# Side-chain preferences at a strand and loop of a PEP-CTERM domain protein

A histidine in a glycine-rich loop is the most distinctive residue of this site on a PEP-CTERM protein-sorting domain-containing protein from Planctomycetota. The binder is a 68-residue miniprotein. All structures and binding effects described here come from computation, not from experiment.

Target sequence: MTLRGGTTRMSNGAGIHGVEGVIDLSNHAALLTRFITDSTVSLSDESTLRFYGGDQPVVESTIDLRSFDAVVLFNNETPDDFLLEHLSKFTVFGAPAEEGVNIRVTTFNGVLGAQVQALAVPEPSSVAVYAALSLGLFVRRRRC

Starting binder: SDLDNYDSDVDLREGYVNGEKVYVFDLTLTDKNGKKYTKDVYLSEKEYYSSHEVVFLKLEDLADEIEQ

Predicted structure:
Amino acid sequence: MTLRGGTTRMSNGAGIHGVEGVIDLSNHAALLTRFITDSTVSLSDESTLRFYGGDQPVVESTIDLRSFDAVVLFNNETPDDFLLEHLSKFTVFGAPAEEGVNIRVTTFNGVLGAQVQALAVPEPSSVAVYAALSLGLFVRRRRC
Amino acid sequence: SDLDNYDSDVDLREGYVNGEKVYVFDLTLTDKNGKKYTKDVYLSEKEYYSSHEVVFLKLEDLADEIEQ
């Protein structure tokens, strides 16, 4: 399934029942659902995936963030709940999600929910990597 | 079909036909002018749990009917 625009809402008991499902969201497409099962989801551009249900929103599914402007929203899963229950289900540009490295989780819906996005860092330069490595080596040498 | 040009709403309710449980999906497409198109789709329990794309295929069918 591919959505490149519009808002699609799965209301009440309606959700995404996958059998090796593939879901692609791009442009400004928004998908609002209670849950997703057995699916691979990719978000690009300024697309949105929003979970407005509480119980088991992401089951046997993976979610790939392919842009810095794509967003996943949980109405009723706090950032701590997300980190505990769902972080391992996310990839960022195909790499495993690591909070503070390539993915950021903030509050949404007051303190009840979570907003999940690819971490927008300044374009990493070889300088930033070499600076971190050099600082580590420099600190070791000075301490010893 | 081109769902990209619509806002879609899919509402689920349960029903019974001849004593057999069915899932009833009330589909609504809203075009860019705000005109709404509705359709009810009945799925057996087996159909509902067999593929996530069934509901989206029905939405696409509705979009195709509008665009003919």

In the starting model, the binder's first strand pairs with the target strand running from Thr7 to Ser11. Binder Tyr48, Tyr49 and His52 gather around target His17, while binder Phe56 lies against target Met1, Met10 and Ile16. Each variant is built on and compared with the baseline, the best design up to that point. All substitutions are in the binder.

## 1. D7G, D9S and F56W

Together, D7G, D9S and F56W are expected to reduce affinity. The variant cannot be placed reliably on the target, so its contacts are unknown. In the baseline, binder Asp7 hydrogen-bonds to the backbone of target Thr7, and binder Asp9 to target Ser11. Glycine may loosen the strand, or tryptophan may crowd the methionines beside position 56, but these effects cannot be separated.

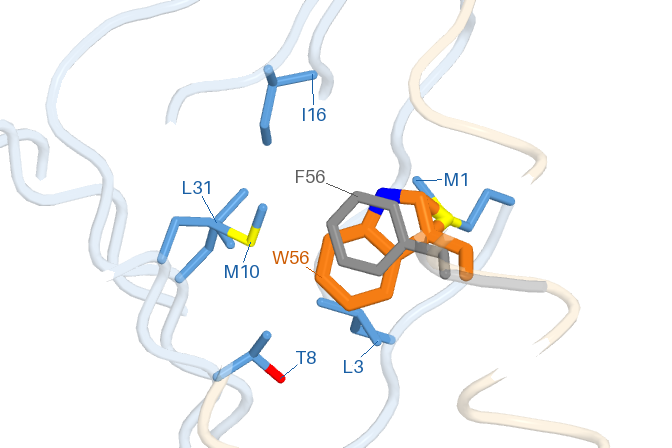
F56W near target Met1, Met10 and Ile16, with the old side chain in gray, the new in orange and target residues in blue. These views use one predicted model apiece and draw its polar contacts as dashes; some don't hold up in repeat predictions, and the text doesn't count them.

## 2. S8R

S8R gives a large predicted gain and becomes the baseline. Like serine, arginine pairs through its backbone with target Thr7 and Arg9 and rests against Thr8. It adds hydrogen bonds to Thr8 and the backbone of Gly5, probably because its long side chain can carry donors to the exposed loop backbone. Binder Phe56 also reaches target Thr8, although the bond from binder Asp9 to Ser11 and the contact between the two chains' Leu3 residues disappear.

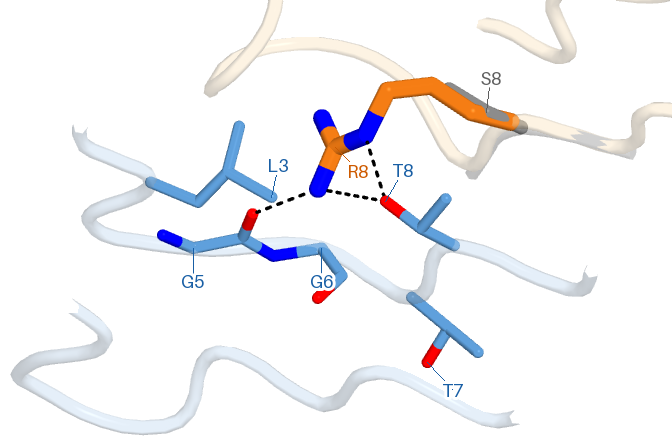
S8R beside target Gly5, Gly6, Thr7 and Thr8.

## 3. H52F

With H52F the modelled interface improves, and the substitution is kept. Position 52, in the second helix, retains its backbone hydrogen bond to target His17 and its contact with Ile16, while exchanging target Gly21 for Met1. A nonpolar ring plausibly suits these hydrophobic neighbors better than the polar imidazole does.

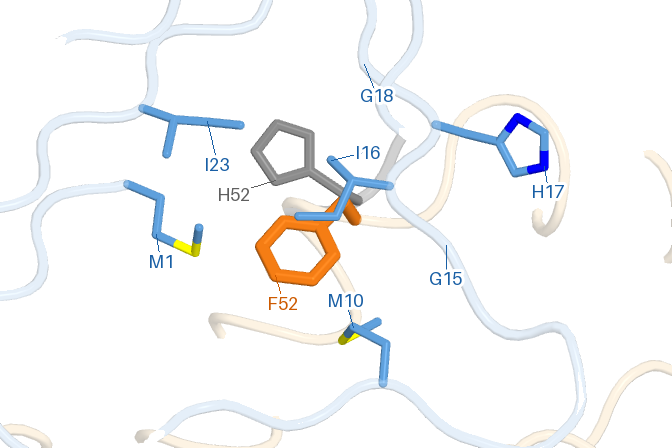
H52F among target Met1, Ile16, His17 and Ile23.

## 4. S50N, S51D and F52L

Combining S50N, S51D and F52L is expected to enhance affinity, and all three are carried forward. Both serines only graze the target loop. Asn50 now lies against target Val19 and hydrogen-bonds to its backbone, while Asp51 bonds to both the backbone and side chain of His17. Leu52 keeps the phenylalanine's contacts and adds target Gly18, Gly21 and Ile23. Binder Tyr48 switches to a backbone bond with His17, and Phe56 loses contact with target Leu3. Closer polar pairing and a snugger hydrophobic fit could both contribute.

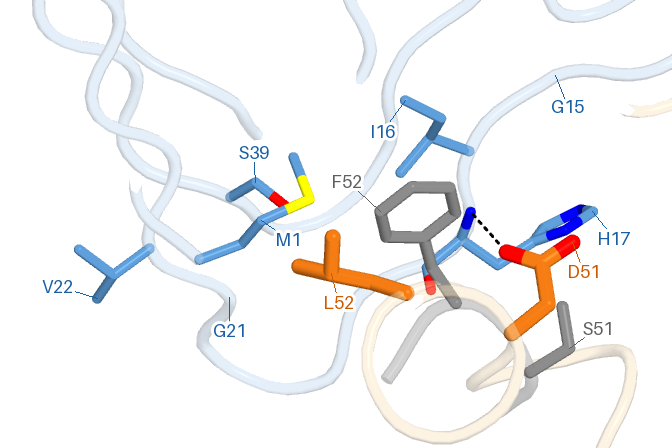
F52L and S51D with target Met1, Ile16, His17 and Gly21.

## 5. D9E and D61K

D9E with D61K leaves predicted affinity about the same, so the baseline stands. Asp9 only brushes target Arg9 and Ser11, whereas the longer glutamate reaches Ser11 and hydrogen-bonds to it. Position 61, in the second helix, stays off the target with either charge. The added bond brings no net benefit in this pairing.

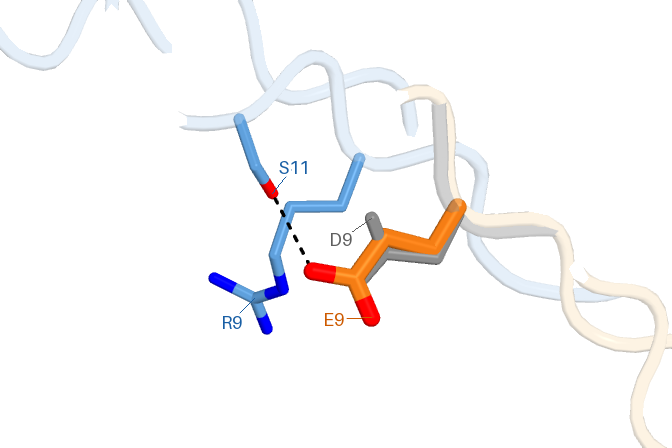
D9E next to target Arg9 and Ser11.

## 6. D9E and L57G

Pairing D9E with L57G yields a predicted gain, and this variant becomes the baseline. Glu9 again bonds to target Ser11, and binder Arg8 gains contact with target Leu3. Neither leucine nor glycine at position 57, in the second helix, engages the target. Since D9E also appears in the previous, neutral variant, the Ser11 bond alone does not explain the result. An indirect effect of Gly57 is possible, but it is not tested alone.

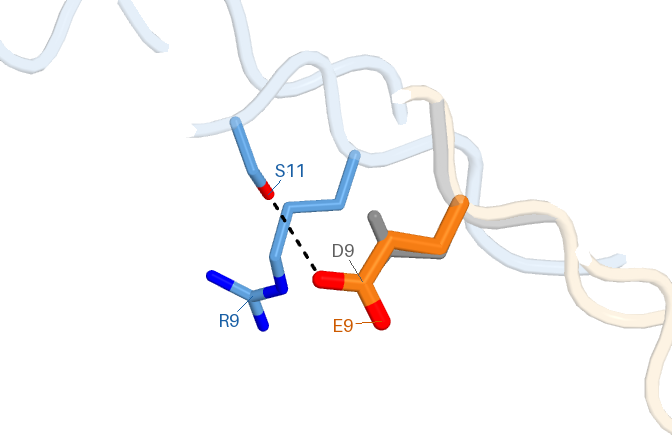
D9E and the target strand residues Arg9 and Ser11.

## 7. L12T and L52W

The modelled interface deteriorates sharply with L12T and L52W. Thr12, in the first strand, still touches target Ala14 but lacks the leucine's backbone bonds to Ser11 and Asn12. Trp52 contacts target His17 but loses Ile23 and the backbone-to-backbone bond with His17. Binder Tyr48 also lets go of His17, and Arg8 of target Leu3. The indole may be too bulky here, though either substitution could be responsible.

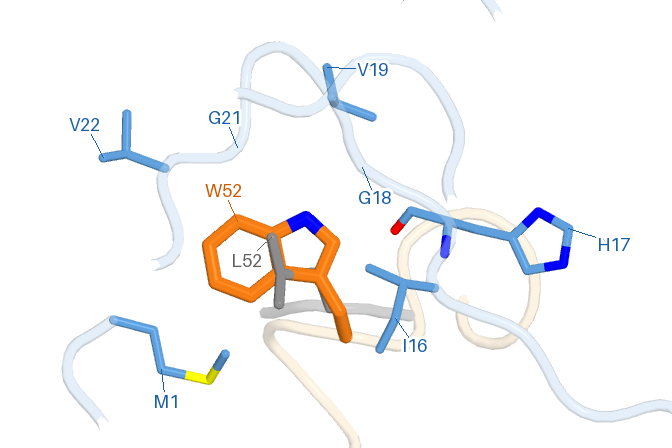
L52W against target Met1, Ile16, His17, Gly18 and Gly21.

## 8. Y49K

Y49K alone produces a predicted loss. Tyr49, in the first helix, lies against target His17, whereas lysine makes no lasting contact. Binder Leu12 also loses its backbone bonds to target Ser11 and Asn12. The aromatic ring probably offers the histidine a broad surface that a flexible, charged chain cannot replace.

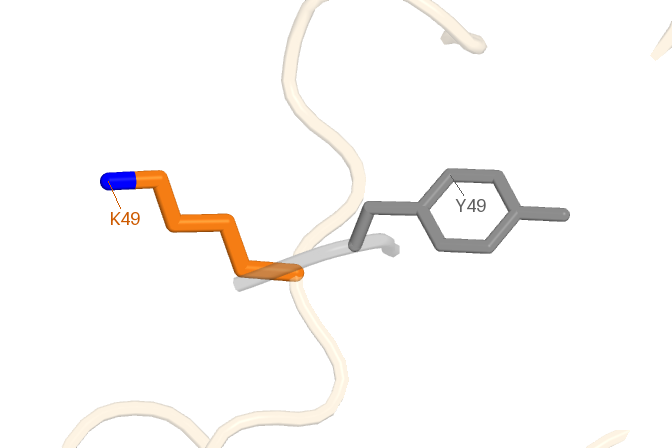
Y49K, with the old binder overlaid on the new pose and no target residue close enough to draw.

## 9. Y42T

Predicted affinity is essentially unchanged by Y42T, which is not kept. Position 42 lies in the third strand, and neither residue engages the target, consistent with the ring being dispensable there.

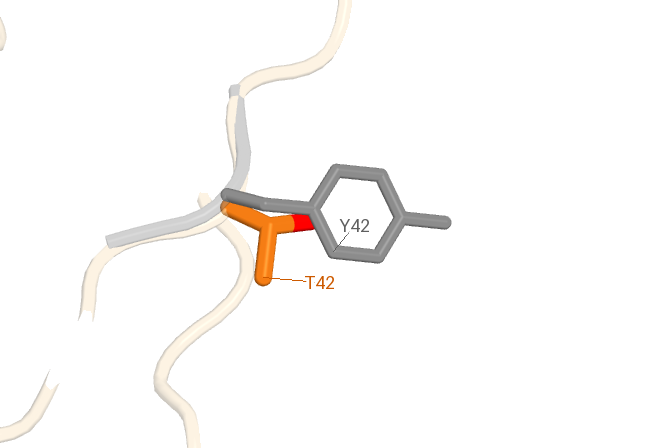
Y42T, with no target residue near enough to show.

## 10. V55I

V55I makes no appreciable difference to predicted affinity and is set aside. Valine at this second-helix position stays clear of the target, and the extra carbon of isoleucine only skims target Met10. Meanwhile, binder Asn50 loses its bond to the backbone of target Val19.

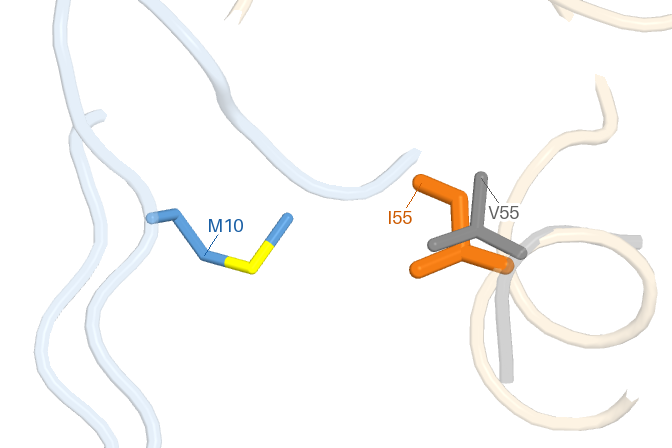
V55I near target Met10.

## 11. V54I

With V54I the modelled interface neither improves nor deteriorates, and the baseline is retained. Neither side chain at this neighboring helix position holds a contact with the target, so the added bulk appears to have nothing to grip.

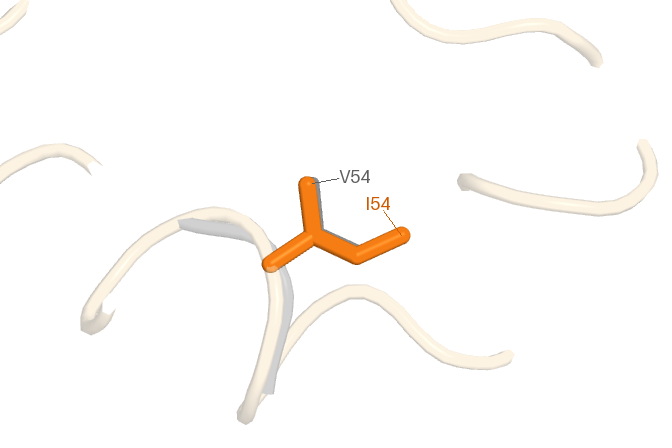
V54I, with no target residue within drawing range.

## 12. L43F

L43F is expected to reduce affinity. Position 43, in the third strand, is away from the target before and after the change. Even so, binder Leu12 loses its backbone bonds to target Ser11 and Asn12, and Tyr48 its backbone bond to His17. The larger ring may disturb the binder's own packing and shift these residues.

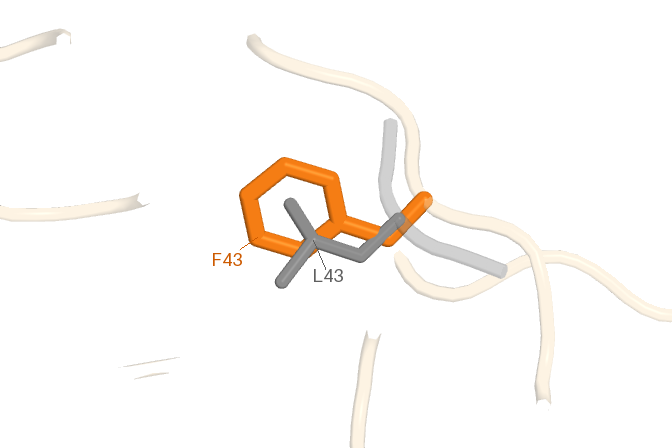
L43F, with no target residue close enough to appear.

## 13. L12P, E20K and Y49K

A large predicted loss follows L12P, E20K and Y49K. Proline keeps the contact with target Ala14, but the backbone bonds to Ser11 and Asn12 disappear, consistent with its lack of an amide hydrogen. Lys49 only grazes target His17, and position 20, in the second strand, remains off the interface. Binder Tyr48 releases His17 and Asn50 loses its bond to Val19, although Phe56 gains target Leu3. Y49K is already unfavorable alone, and the proline plausibly compounds the damage.

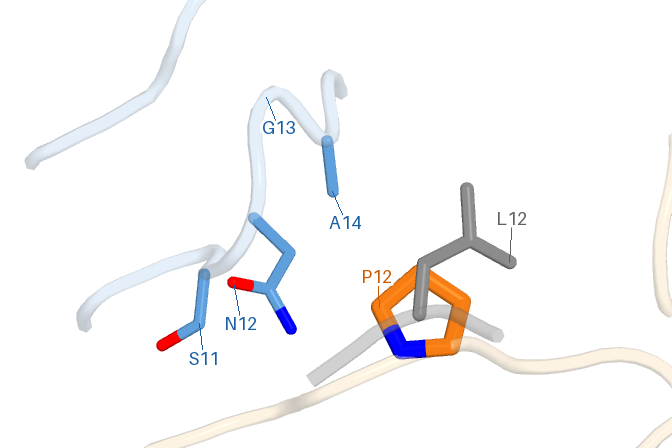
L12P beside target Ser11, Asn12, Gly13 and Ala14.

## 14. R8L, E9W and Y49T

R8L, E9W and Y49T together are expected to reduce affinity greatly. Leu8 preserves the strand pairing but gives up the arginine's hydrogen bonds to target Gly5, Gly6 and Thr8 and its contact with Leu3. Trp9 lies across target Arg9 and Ser11 without the glutamate's bond, and Thr49 falls short of His17. Backbone bonds from binder Leu12 to Asn12 and from Tyr48 to His17 also go. Hydrophobic bulk seems a poor replacement for the strand's polar contacts, though the loss of Tyr49 may contribute too.

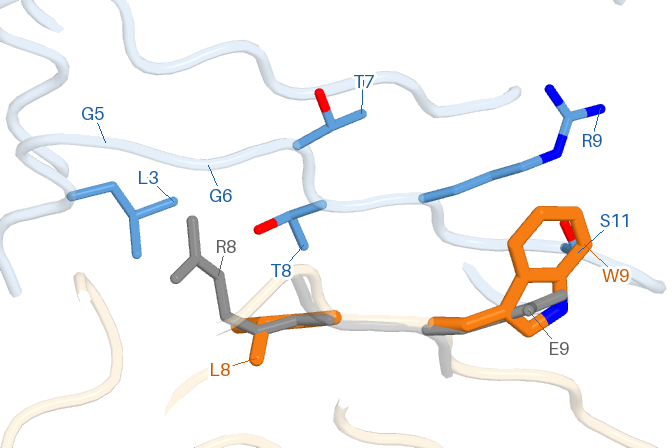
R8L and E9W along target Gly5, Gly6, Thr8, Arg9 and Ser11.

## 15. D51A

D51A by itself causes a large predicted loss. Alanine retains the backbone-to-backbone bond with target His17 but none of the aspartate's side-chain interactions. Binder Leu12, Tyr48 and Asn50 also lose bonds to target Asn12, His17 and Val19, respectively. The carboxylate therefore appears to anchor the histidine loop and help align the surrounding contacts.

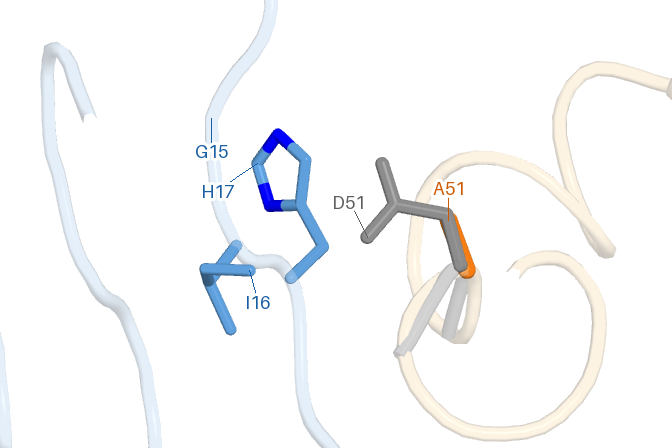
D51A beside target Gly15, Ile16 and His17.

## 16. L3I and E45K

L3I with E45K has little effect on predicted affinity and is not adopted. Either isomer at position 3, in the binder's opening loop, touches target Leu3, while position 45 in the first helix stays off the target. Binder Glu9 settles against target Ser11 as Arg8 loses target Leu3, small shifts that may offset each other.

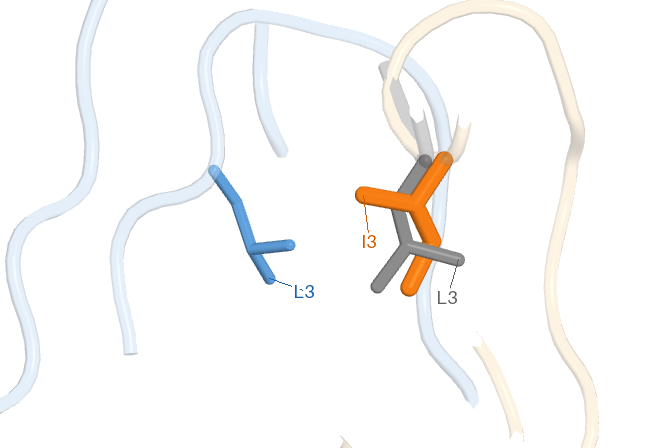
L3I next to target Leu3.

## The best design and what the predictions favor

Variant 6 is the best design overall. It carries S8R, D9E, S50N, S51D, H52L and L57G, and shows a large predicted gain over the start, with a confidently modelled interface.

Final binder: SDLDNYDREVDLREGYVNGEKVYVFDLTLTDKNGKKYTKDVYLSEKEYYNDLEVVFGKLEDLADEIEQ

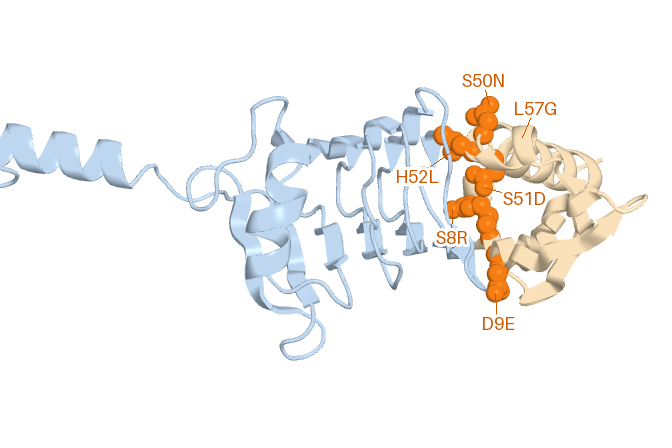
The final complex, with the target in pale blue, the binder in pale orange and side chains that differ from the start as orange spheres.

Along target Thr7 to Asn12, the predictions favor a binder strand with intact backbone pairing through positions 8, 10 and 12. Position 8 benefits from a long hydrogen-bond donor, arginine, that reaches the target's Gly5–Gly6 loop. Glutamate at 9 reaches target Ser11, though its own benefit is unproven.

Around target His17, they favor a carboxylate at binder position 51 and an aromatic ring at 49, with Tyr48 alongside and Asn50 bonding to target Val19. Position 52 suits a medium-sized hydrophobic side chain facing target Met1, Ile16 and Ile23, while Phe56 covers Met1 and Met10.

The clearest changes to avoid are alanine at 51, lysine at 49 and phenylalanine at 43. Threonine or proline at 12, tryptophan at 52 or 56, glycine at 7 and hydrophobic residues at 8 and 9 are also suspect, although each appears only in combinations with a predicted loss.